The target is a DNA mimic protein DMP19 C-terminal domain-containing protein from Flavobacteriaceae: MTEIDFALNQTQDTEIIELVGTVLWNKSSELGSFEALSPPEQTFIYIDIFESELLNGGLFDFFYNTSGAYAHQVLEAYQAIGAYDSVNIVAQAIHCFPELPIPKDIFKRRSYMANLDDTIKTQWENLEVSFLDSKEDIVALLITYIKAHKTRFEY

The starting design was a 63-residue minibinder: MKPRDVLKNGSLDEVVEYAKSGNFANPERIIYYYFKLFRKLRESFLSPEDIEESKKAIERLKE

Predicted complex (target, then binder):
Amino acid sequence: MTEIDFALNQTQDTEIIELVGTVLWNKSSELGSFEALSPPEQTFIYIDIFESELLNGGLFDFFYNTSGAYAHQVLEAYQAIGAYDSVNIVAQAIHCFPELPIPKDIFKRRSYMANLDDTIKTQWENLEVSFLDSKEDIVALLITYIKAHKTRFEY
Amino acid sequence: MKPRDVLKNGSLDEVVEYAKSGNFANPERIIYYYFKLFRKLRESFLSPEDIEESKKAIERLKE
Repeated sequence: MTEIDFALNQTQDTEIIELVGTVLWNKSSELGSFEALSPPEQTFIYIDIFESELLNGGLFDFFYNTSGAYAHQVLEAYQAIGAYDSVNIVAQAIHCFPELPIPKDIFKRRSYMANLDDTIKTQWENLEVSFLDSKEDIVALLITYIKAHKTRFEY
Repeated sequence: MKPRDVLKNGSLDEVVEYAKSGNFANPERIIYYYFKLFRKLRESFLSPEDIEESKKAIERLKE
């Protein structure tokens, strides 16, 4: 039985997600990068990163911190699990930047952010509220996604 | 007051009441994110006790 099989055998959705997260974060640390994970494993990790950053400091902090390097991967991750309300929110936030793709370089990205006007900051605050008010069941979408890609999570 | 500030500064009891009274489309989502933020701020994974508290908090939404 793999660690992912063990996690998926729990009866409570929050426990499943926490155990999968623990496995994948440890695996990424052992491998030394997120890019070494399989694409479905990266999908889980980027969503976890985004949600943690959003909850701690909003969209502004997500883009301002090292997490901002993964903005486009976060968008693709929500697309992959079929979380289309979240896709819409993340896409609107990304399109506030003057150029796309958003720079992976933190200095260049922060330089762009230093020139954003207050209407964009207000829009990001409103998008954060919309994210928290969404009816989307991210937990169920993630579990369905992990089950559908289980052989890509095995270790 | 922003929902994020409630989650960040509130006790679990306060967050449960906020989720029940806040007219959210999915109140369970509020509890899920409270514990995700809790994990982030503590810089560690949820313990078995934390997971049990999460499950109890979700059940309290039905009261």

The site was largely helical and acidic, with target Glu18, Asp48, Glu51 and Glu53 near a hydrophobic patch of Leu55, Phe131 and Leu132. The binder laid helix 3 across it, with helix 1 reaching target Asn56 and Glu128, helix 4 near target Thr14, and a loop against target Asp133 and Lys135.

All structures and outcomes here came from computation, with nothing measured in the laboratory. Each trial made one or more swaps in the baseline, the best binder up to that point.

## Trial 1: Arg29

With p.Arg29Asn, predicted binding was essentially unchanged, and the baseline stood. This helix 3 arginine had hydrogen-bonded to the backbone of target Phe131 and Glu136. Asparagine reached only Glu136, but binder Asn26 gained bonds to the target backbone, perhaps compensating.

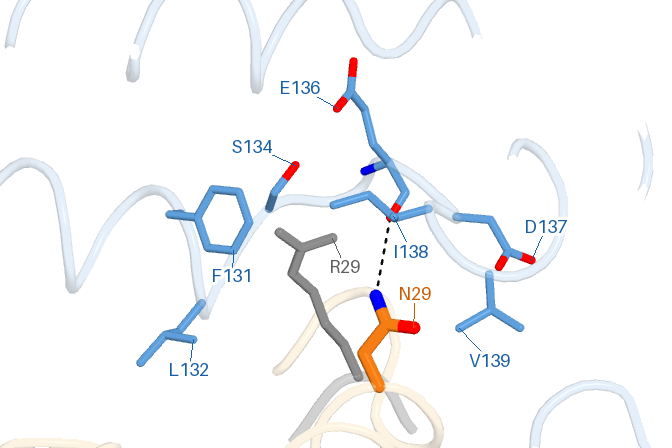
p.Arg29Asn near target Phe131 and Glu136, with the old side chain gray, the new one orange and target residues blue. In every panel, a dashed line is a polar contact in that particular model; the discussion ignores those that don't recur across predictions.

## Trial 2: Phe45 and Ser54

The pair p.Phe45Pro + p.Ser54Met strengthened predicted binding and became the baseline. Proline gave up most of the binder loop's packing on target Thr22 and Trp25, while methionine in helix 4 settled against target Thr14, which serine had only grazed. Binder Tyr32 also gained a hydrogen bond to target Glu18. The trial did not separate the swaps' contributions.

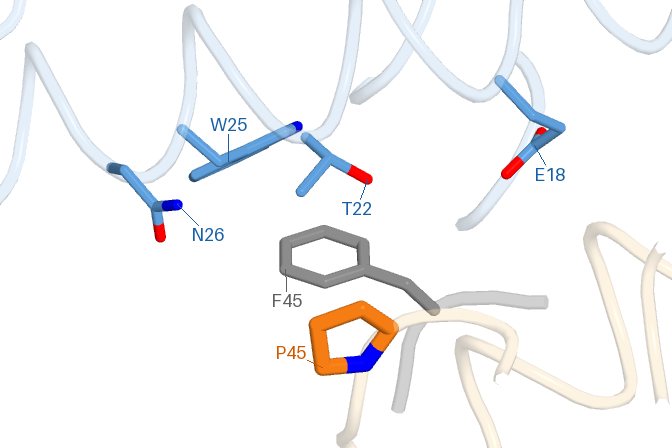
p.Phe45Pro beside target Thr22 and Trp25.

## Trial 3: Arg39

After p.Arg39Leu, predicted binding was far weaker. From helix 3, arginine had formed salt bridges with target Glu18 and Asp48; leucine made no lasting contact. Leaving those carboxylates without this positive partner was the likely cost.

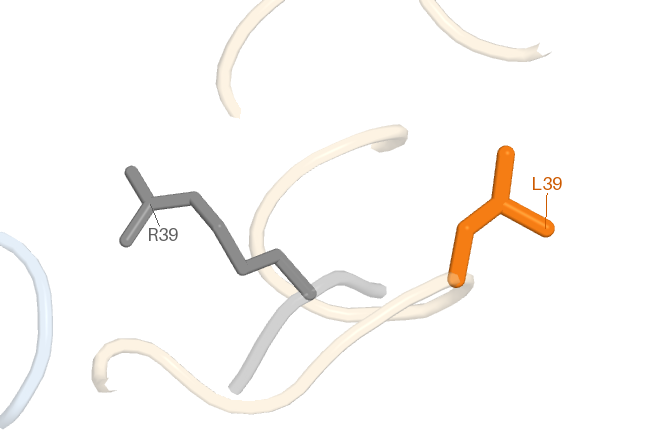
p.Arg39Leu, with the old binder superimposed on the new pose.

## Trial 4: Ala25

The loop swap p.Ala25Ser weakened predicted binding. Both side chains rested against target Lys135, so local contacts offered no explanation, although binder Tyr32 lost its hydrogen bond to target Glu18.

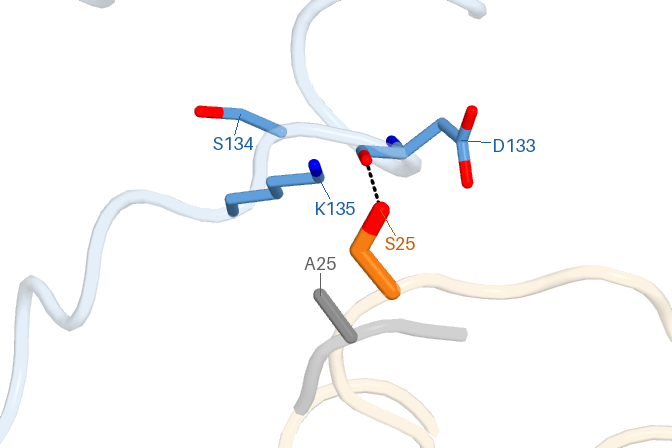
p.Ala25Ser with target Asp133, Ser134 and Lys135.

## Trial 5: Arg4 and Lys55

Combining p.Arg4Ile + p.Lys55Tyr gave weaker predicted binding. Isoleucine in helix 1 lost the salt bridge to target Glu128 and packing on target Leu55 and Gly57. Tyrosine in helix 4 traded a salt bridge with target Glu15 for hydrogen bonds to target Thr14. Shedding positive charge probably suited this acidic surface poorly.

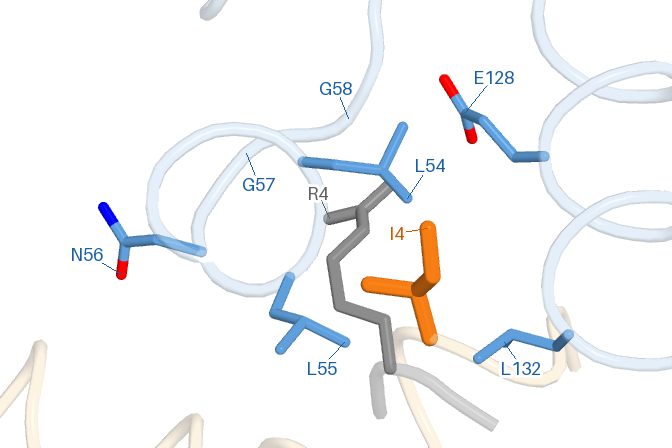
p.Arg4Ile near target Leu55, Gly57 and Glu128.

## Trial 6: Lys2 and Tyr33

With p.Lys2Glu + p.Tyr33Gln, predicted binding became much weaker, and the binder could not be placed reliably. Binder Lys2 had paired with target Glu125, and binder Tyr33 had covered the hydrophobic patch. Charge repulsion, lost nonpolar packing or both could have been responsible.

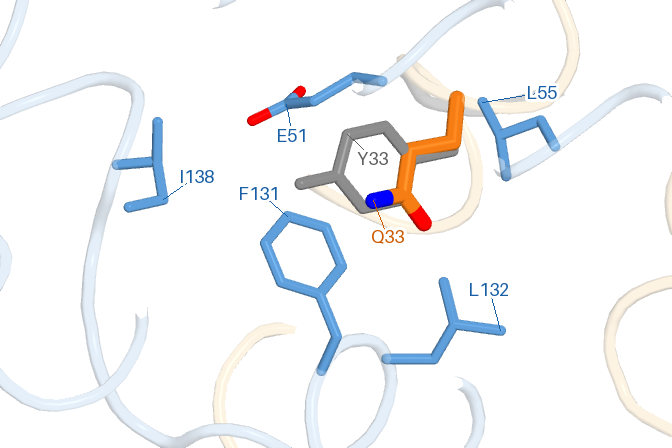
p.Tyr33Gln with target Glu51, Leu55, Phe131 and Leu132.

## Trial 7: Met54

Predicted binding for p.Met54Gln was weaker than for the baseline. Glutamine only brushed target Thr14, where methionine had packed, and binder Tyr32 lost its hold on target Glu18. The two side chains are similar in length, suggesting that methionine's nonpolar character mattered.

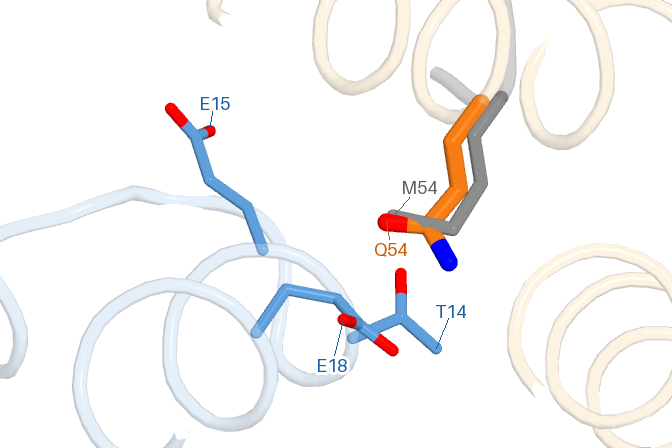
p.Met54Gln beside target Thr14, Glu15 and Glu18.

## Trial 8: Tyr33 and Lys36

The helix 3 swaps p.Tyr33Leu + p.Lys36Asp left predicted binding far weaker, with no dependable model of the complex. Leucine offered the hydrophobic patch a smaller side chain. Aspartate replaced a lysine that had bridged target Asp48 and Glu51, plausibly turning attraction into repulsion.

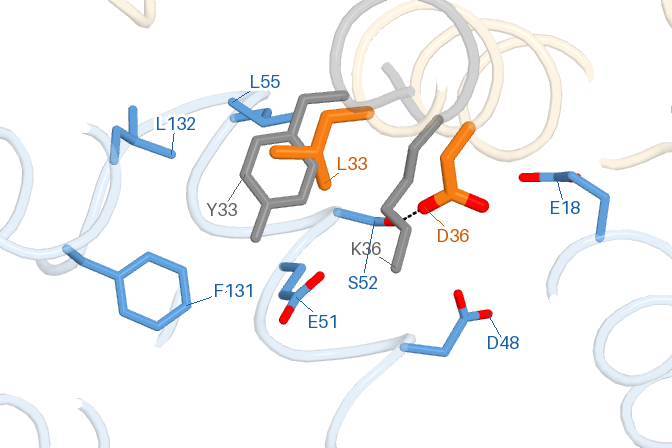
p.Tyr33Leu + p.Lys36Asp with target Asp48, Glu51, Leu55 and Phe131.

## Trial 9: Glu59

Introducing p.Glu59Thr made no real difference to predicted binding, and the swap was not kept. Either side chain at this helix 4 position merely skimmed target Gln12, at the rim of the site.

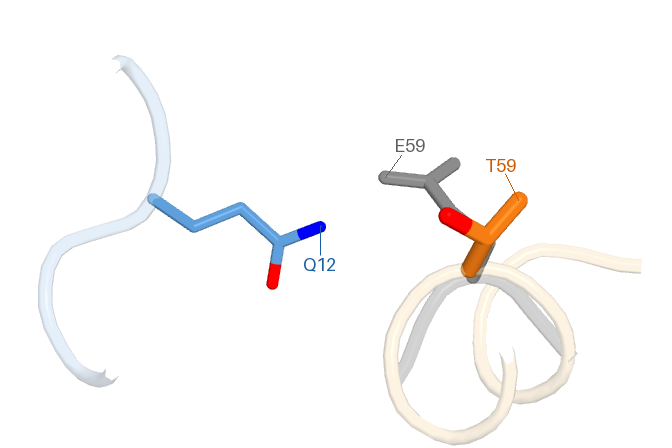
p.Glu59Thr near target Gln12.

## Trial 10: Leu7 and Asn26

For p.Leu7Arg + p.Asn26Ala, predicted binding was much weaker and the binder's placement uncertain. Binder Leu7 had scarcely met target Leu55, and binder Asn26 had hydrogen-bonded to target Asp137. Such modest contacts hardly explained the drop; arginine may have disturbed the packing of helix 1 within the binder.

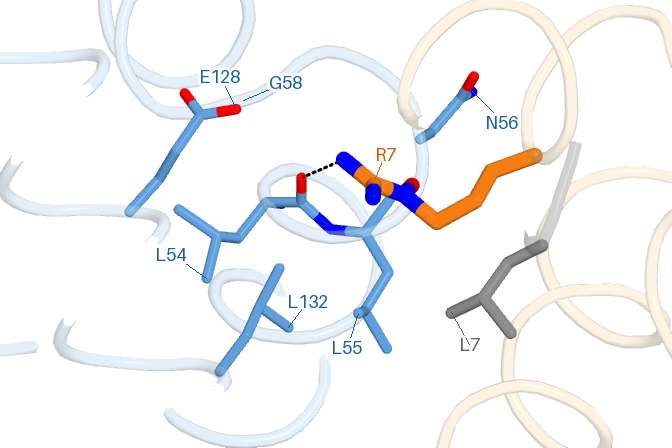
p.Leu7Arg with target Leu55, Glu128 and Leu132.

## Trial 11: Arg39

The swap p.Arg39His sharply weakened predicted binding. Histidine, shorter and mostly neutral, kept neither salt bridge to target Glu18 and Asp48, and binder Lys8 lost its bonds to target Asn56. Together with the leucine result, this pointed to a need for reach and positive charge.

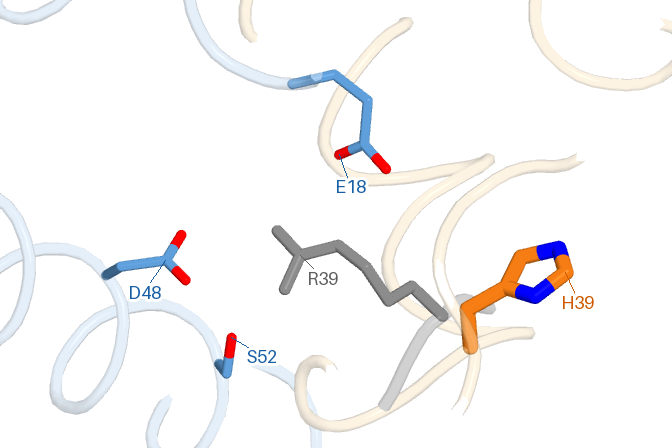
p.Arg39His near target Glu18, Asp48 and Ser52.

## Trial 12: Arg4 and Leu41

Together, p.Arg4Leu + p.Leu41Pro produced weaker predicted binding. The new leucine lay against target Leu55 and Leu132 but, like isoleucine earlier, could not form the salt bridge to target Glu128. Binder Leu41 had made little contact, though proline there may have strained helix 3.

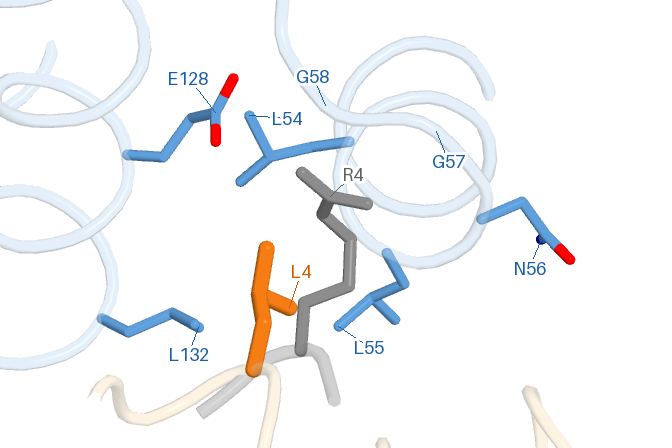
p.Arg4Leu beside target Leu55, Glu128 and Leu132.

## Trial 13: Asn26 and Lys40

With p.Asn26Arg + p.Lys40Tyr, predicted binding was stronger, and both swaps were carried forward. The loop arginine turned a hydrogen bond to target Asp137 into a salt bridge and leaned on target Lys135. Tyrosine in helix 3 replaced a salt bridge to target Glu53 with a hydrogen bond and packing. Either swap, or both, could have supplied the gain.

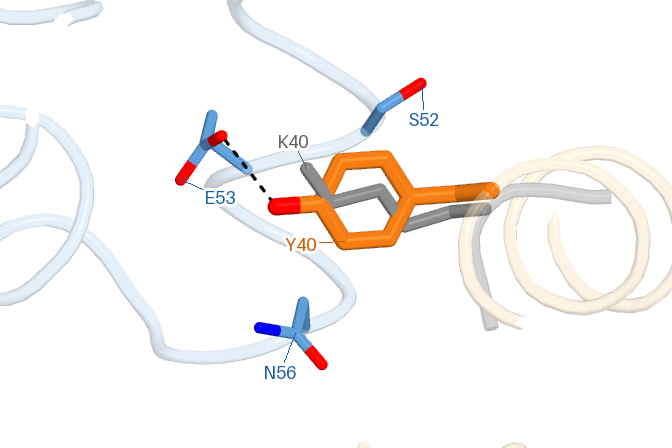
p.Lys40Tyr with target Ser52, Glu53 and Asn56.

## Trial 14: Tyr33

On its own, p.Tyr33Leu left predicted binding about level, so tyrosine stayed. Leucine retained target Leu55 while giving up target Glu51, Phe131 and Leu132. A smaller hydrophobic residue apparently sufficed, making p.Lys36Asp the likelier culprit in trial 8, albeit on an earlier baseline.

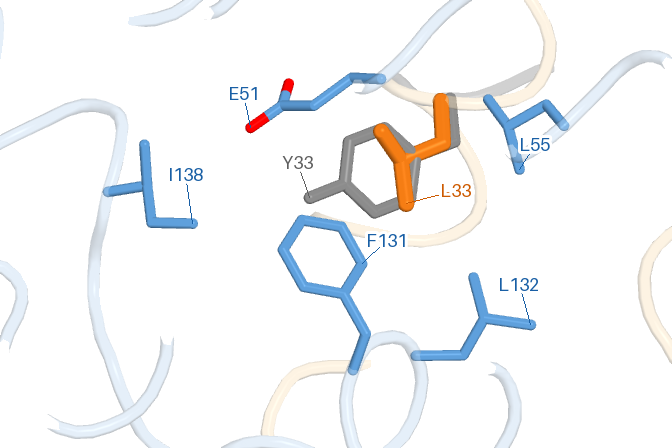
p.Tyr33Leu near target Leu55, Phe131 and Leu132.

## Trial 15: Ile51

The helix 4 swap p.Ile51Phe gave stronger predicted binding and joined the baseline. Phenylalanine kept isoleucine's contacts with target Glu15 and Leu19 and extended to target Glu18, while its backbone hydrogen-bonded to target Gln12. The broader ring probably covered this target helix more fully.

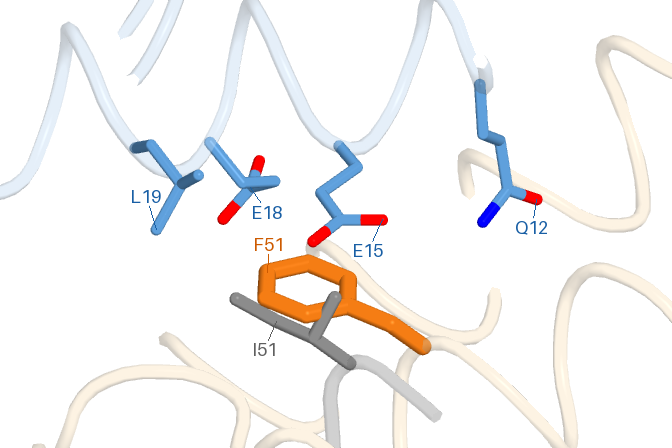
p.Ile51Phe with target Gln12, Glu15, Glu18 and Leu19.

## Trial 16: Tyr32

After p.Tyr32Met in helix 3, predicted binding weakened. Methionine still packed against target Thr14, Glu18 and Val139, and added target Ile17, but the hydrogen bond to Glu18 was gone. Flexible nonpolar packing seemed an incomplete substitute for tyrosine's ring and hydroxyl.

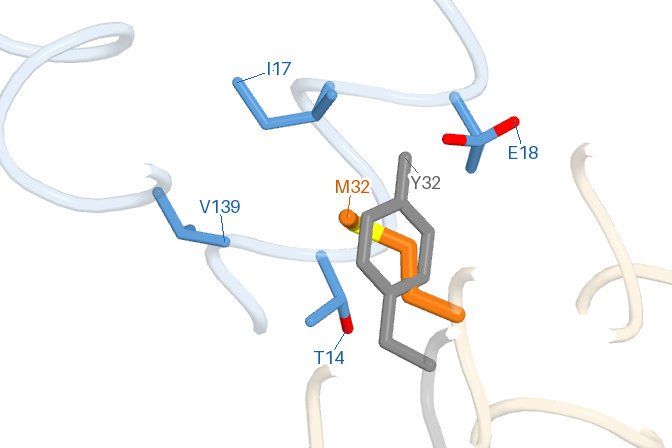
p.Tyr32Met among target Thr14, Ile17, Glu18 and Val139.

## Trial 17: Arg26 and Arg29

Under p.Arg26Asn + p.Arg29Lys, predicted binding held roughly steady, and neither swap was retained. Asparagine lost the salt bridge to target Asp137, while lysine bonded to the backbone of target Phe131, Leu132 and Ser134. Either that bridge mattered little or new contacts offset its loss.

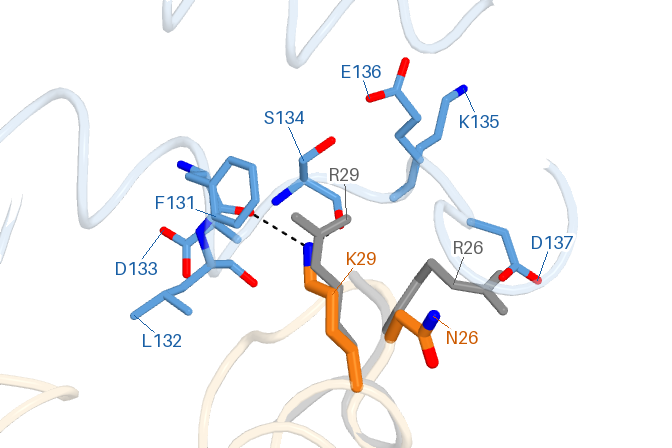
p.Arg26Asn + p.Arg29Lys along target Phe131 to Asp137.

## Trial 18: Arg29 and Leu37

The pair p.Arg29His + p.Leu37Gln made predicted binding far weaker. Histidine dropped the backbone bonds to target Phe131 and Glu136 and met target Asp13 instead, while binder Glu28 came close to that same acid. Glutamine put a polar group against target Leu55. A shifted, less compatible fit seemed likely, though neither swap was tested alone.

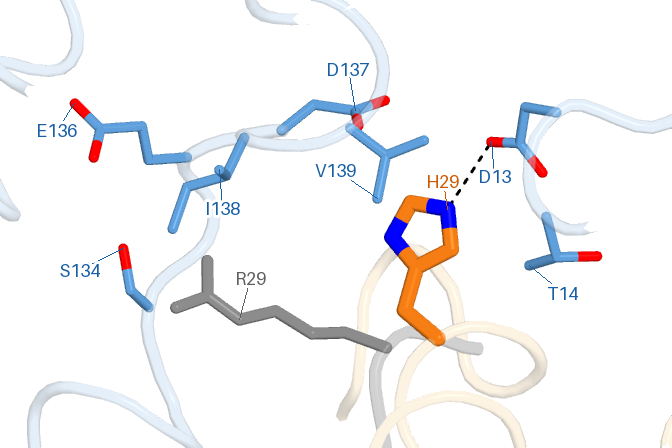
p.Arg29His near target Asp13, Glu136 and Val139.

## Trial 19: Ala25 and Arg29

Predicted binding with p.Ala25Ser + p.Arg29Asn was about the same, leaving the baseline in place. Serine added hydrogen bonds to target Asp133, whereas asparagine hardly reached target Glu136. Those serine bonds, absent in trial 4, may have balanced the lost arginine contacts.

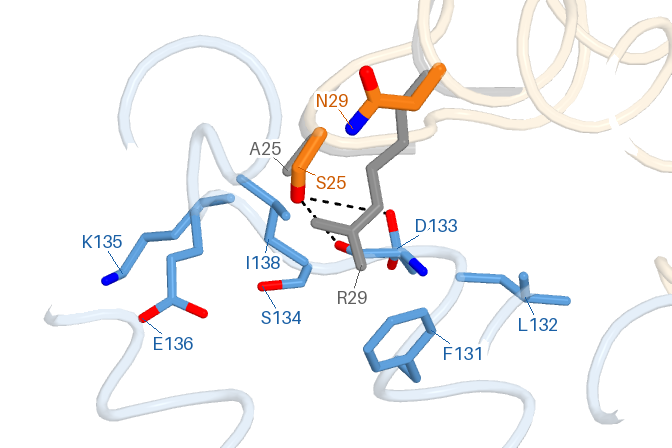
p.Ala25Ser + p.Arg29Asn with target Asp133, Lys135 and Glu136.

## The design and the target's preferences

The best design carried p.Asn26Arg + p.Lys40Tyr + p.Phe45Pro + p.Ile51Phe + p.Ser54Met, with a confidently modelled interface and far stronger predicted binding than the start: MKPRDVLKNGSLDEVVEYAKSGNFARPERIIYYYFKLFRYLRESPLSPEDFEEMKKAIERLKE

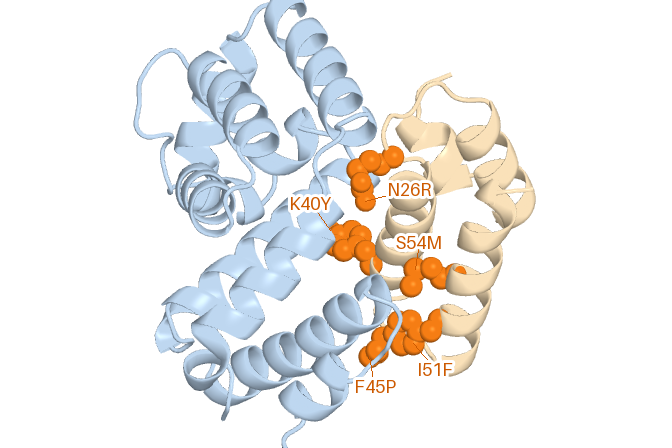
The final complex, with the target pale blue, the binder pale orange and side chains that differ from the start as orange spheres.

The predictions favored a binder whose helix 3 met the target's acids with long, positive side chains: most clearly Arg39 against target Glu18 and Asp48, and probably Lys36 against target Asp48 and Glu51. In helix 1, binder Arg4 appeared to serve target Glu128 similarly, though it was never swapped alone.

Around those charges, they favored binder Tyr32 for packing and a hydrogen bond to target Glu18, an aromatic ring at binder position 51, and nonpolar Met54 against target Thr14. Binder position 33 accepted tyrosine or leucine over target Leu55. Binder Arg26, Tyr40 and Pro45 arrived in pairs of swaps, so their individual worth remained uncertain, while binder positions 29 and 59 tolerated some polar replacements.

The predictions argued against removing the charge at binder position 39 or making position 54 polar. Less conclusively, because the swaps were paired, they also disfavored acids at binder positions 2 and 36, aliphatic residues at 4, arginine at 7, alanine at 26, glutamine at 33 or 37, and proline within helix 3.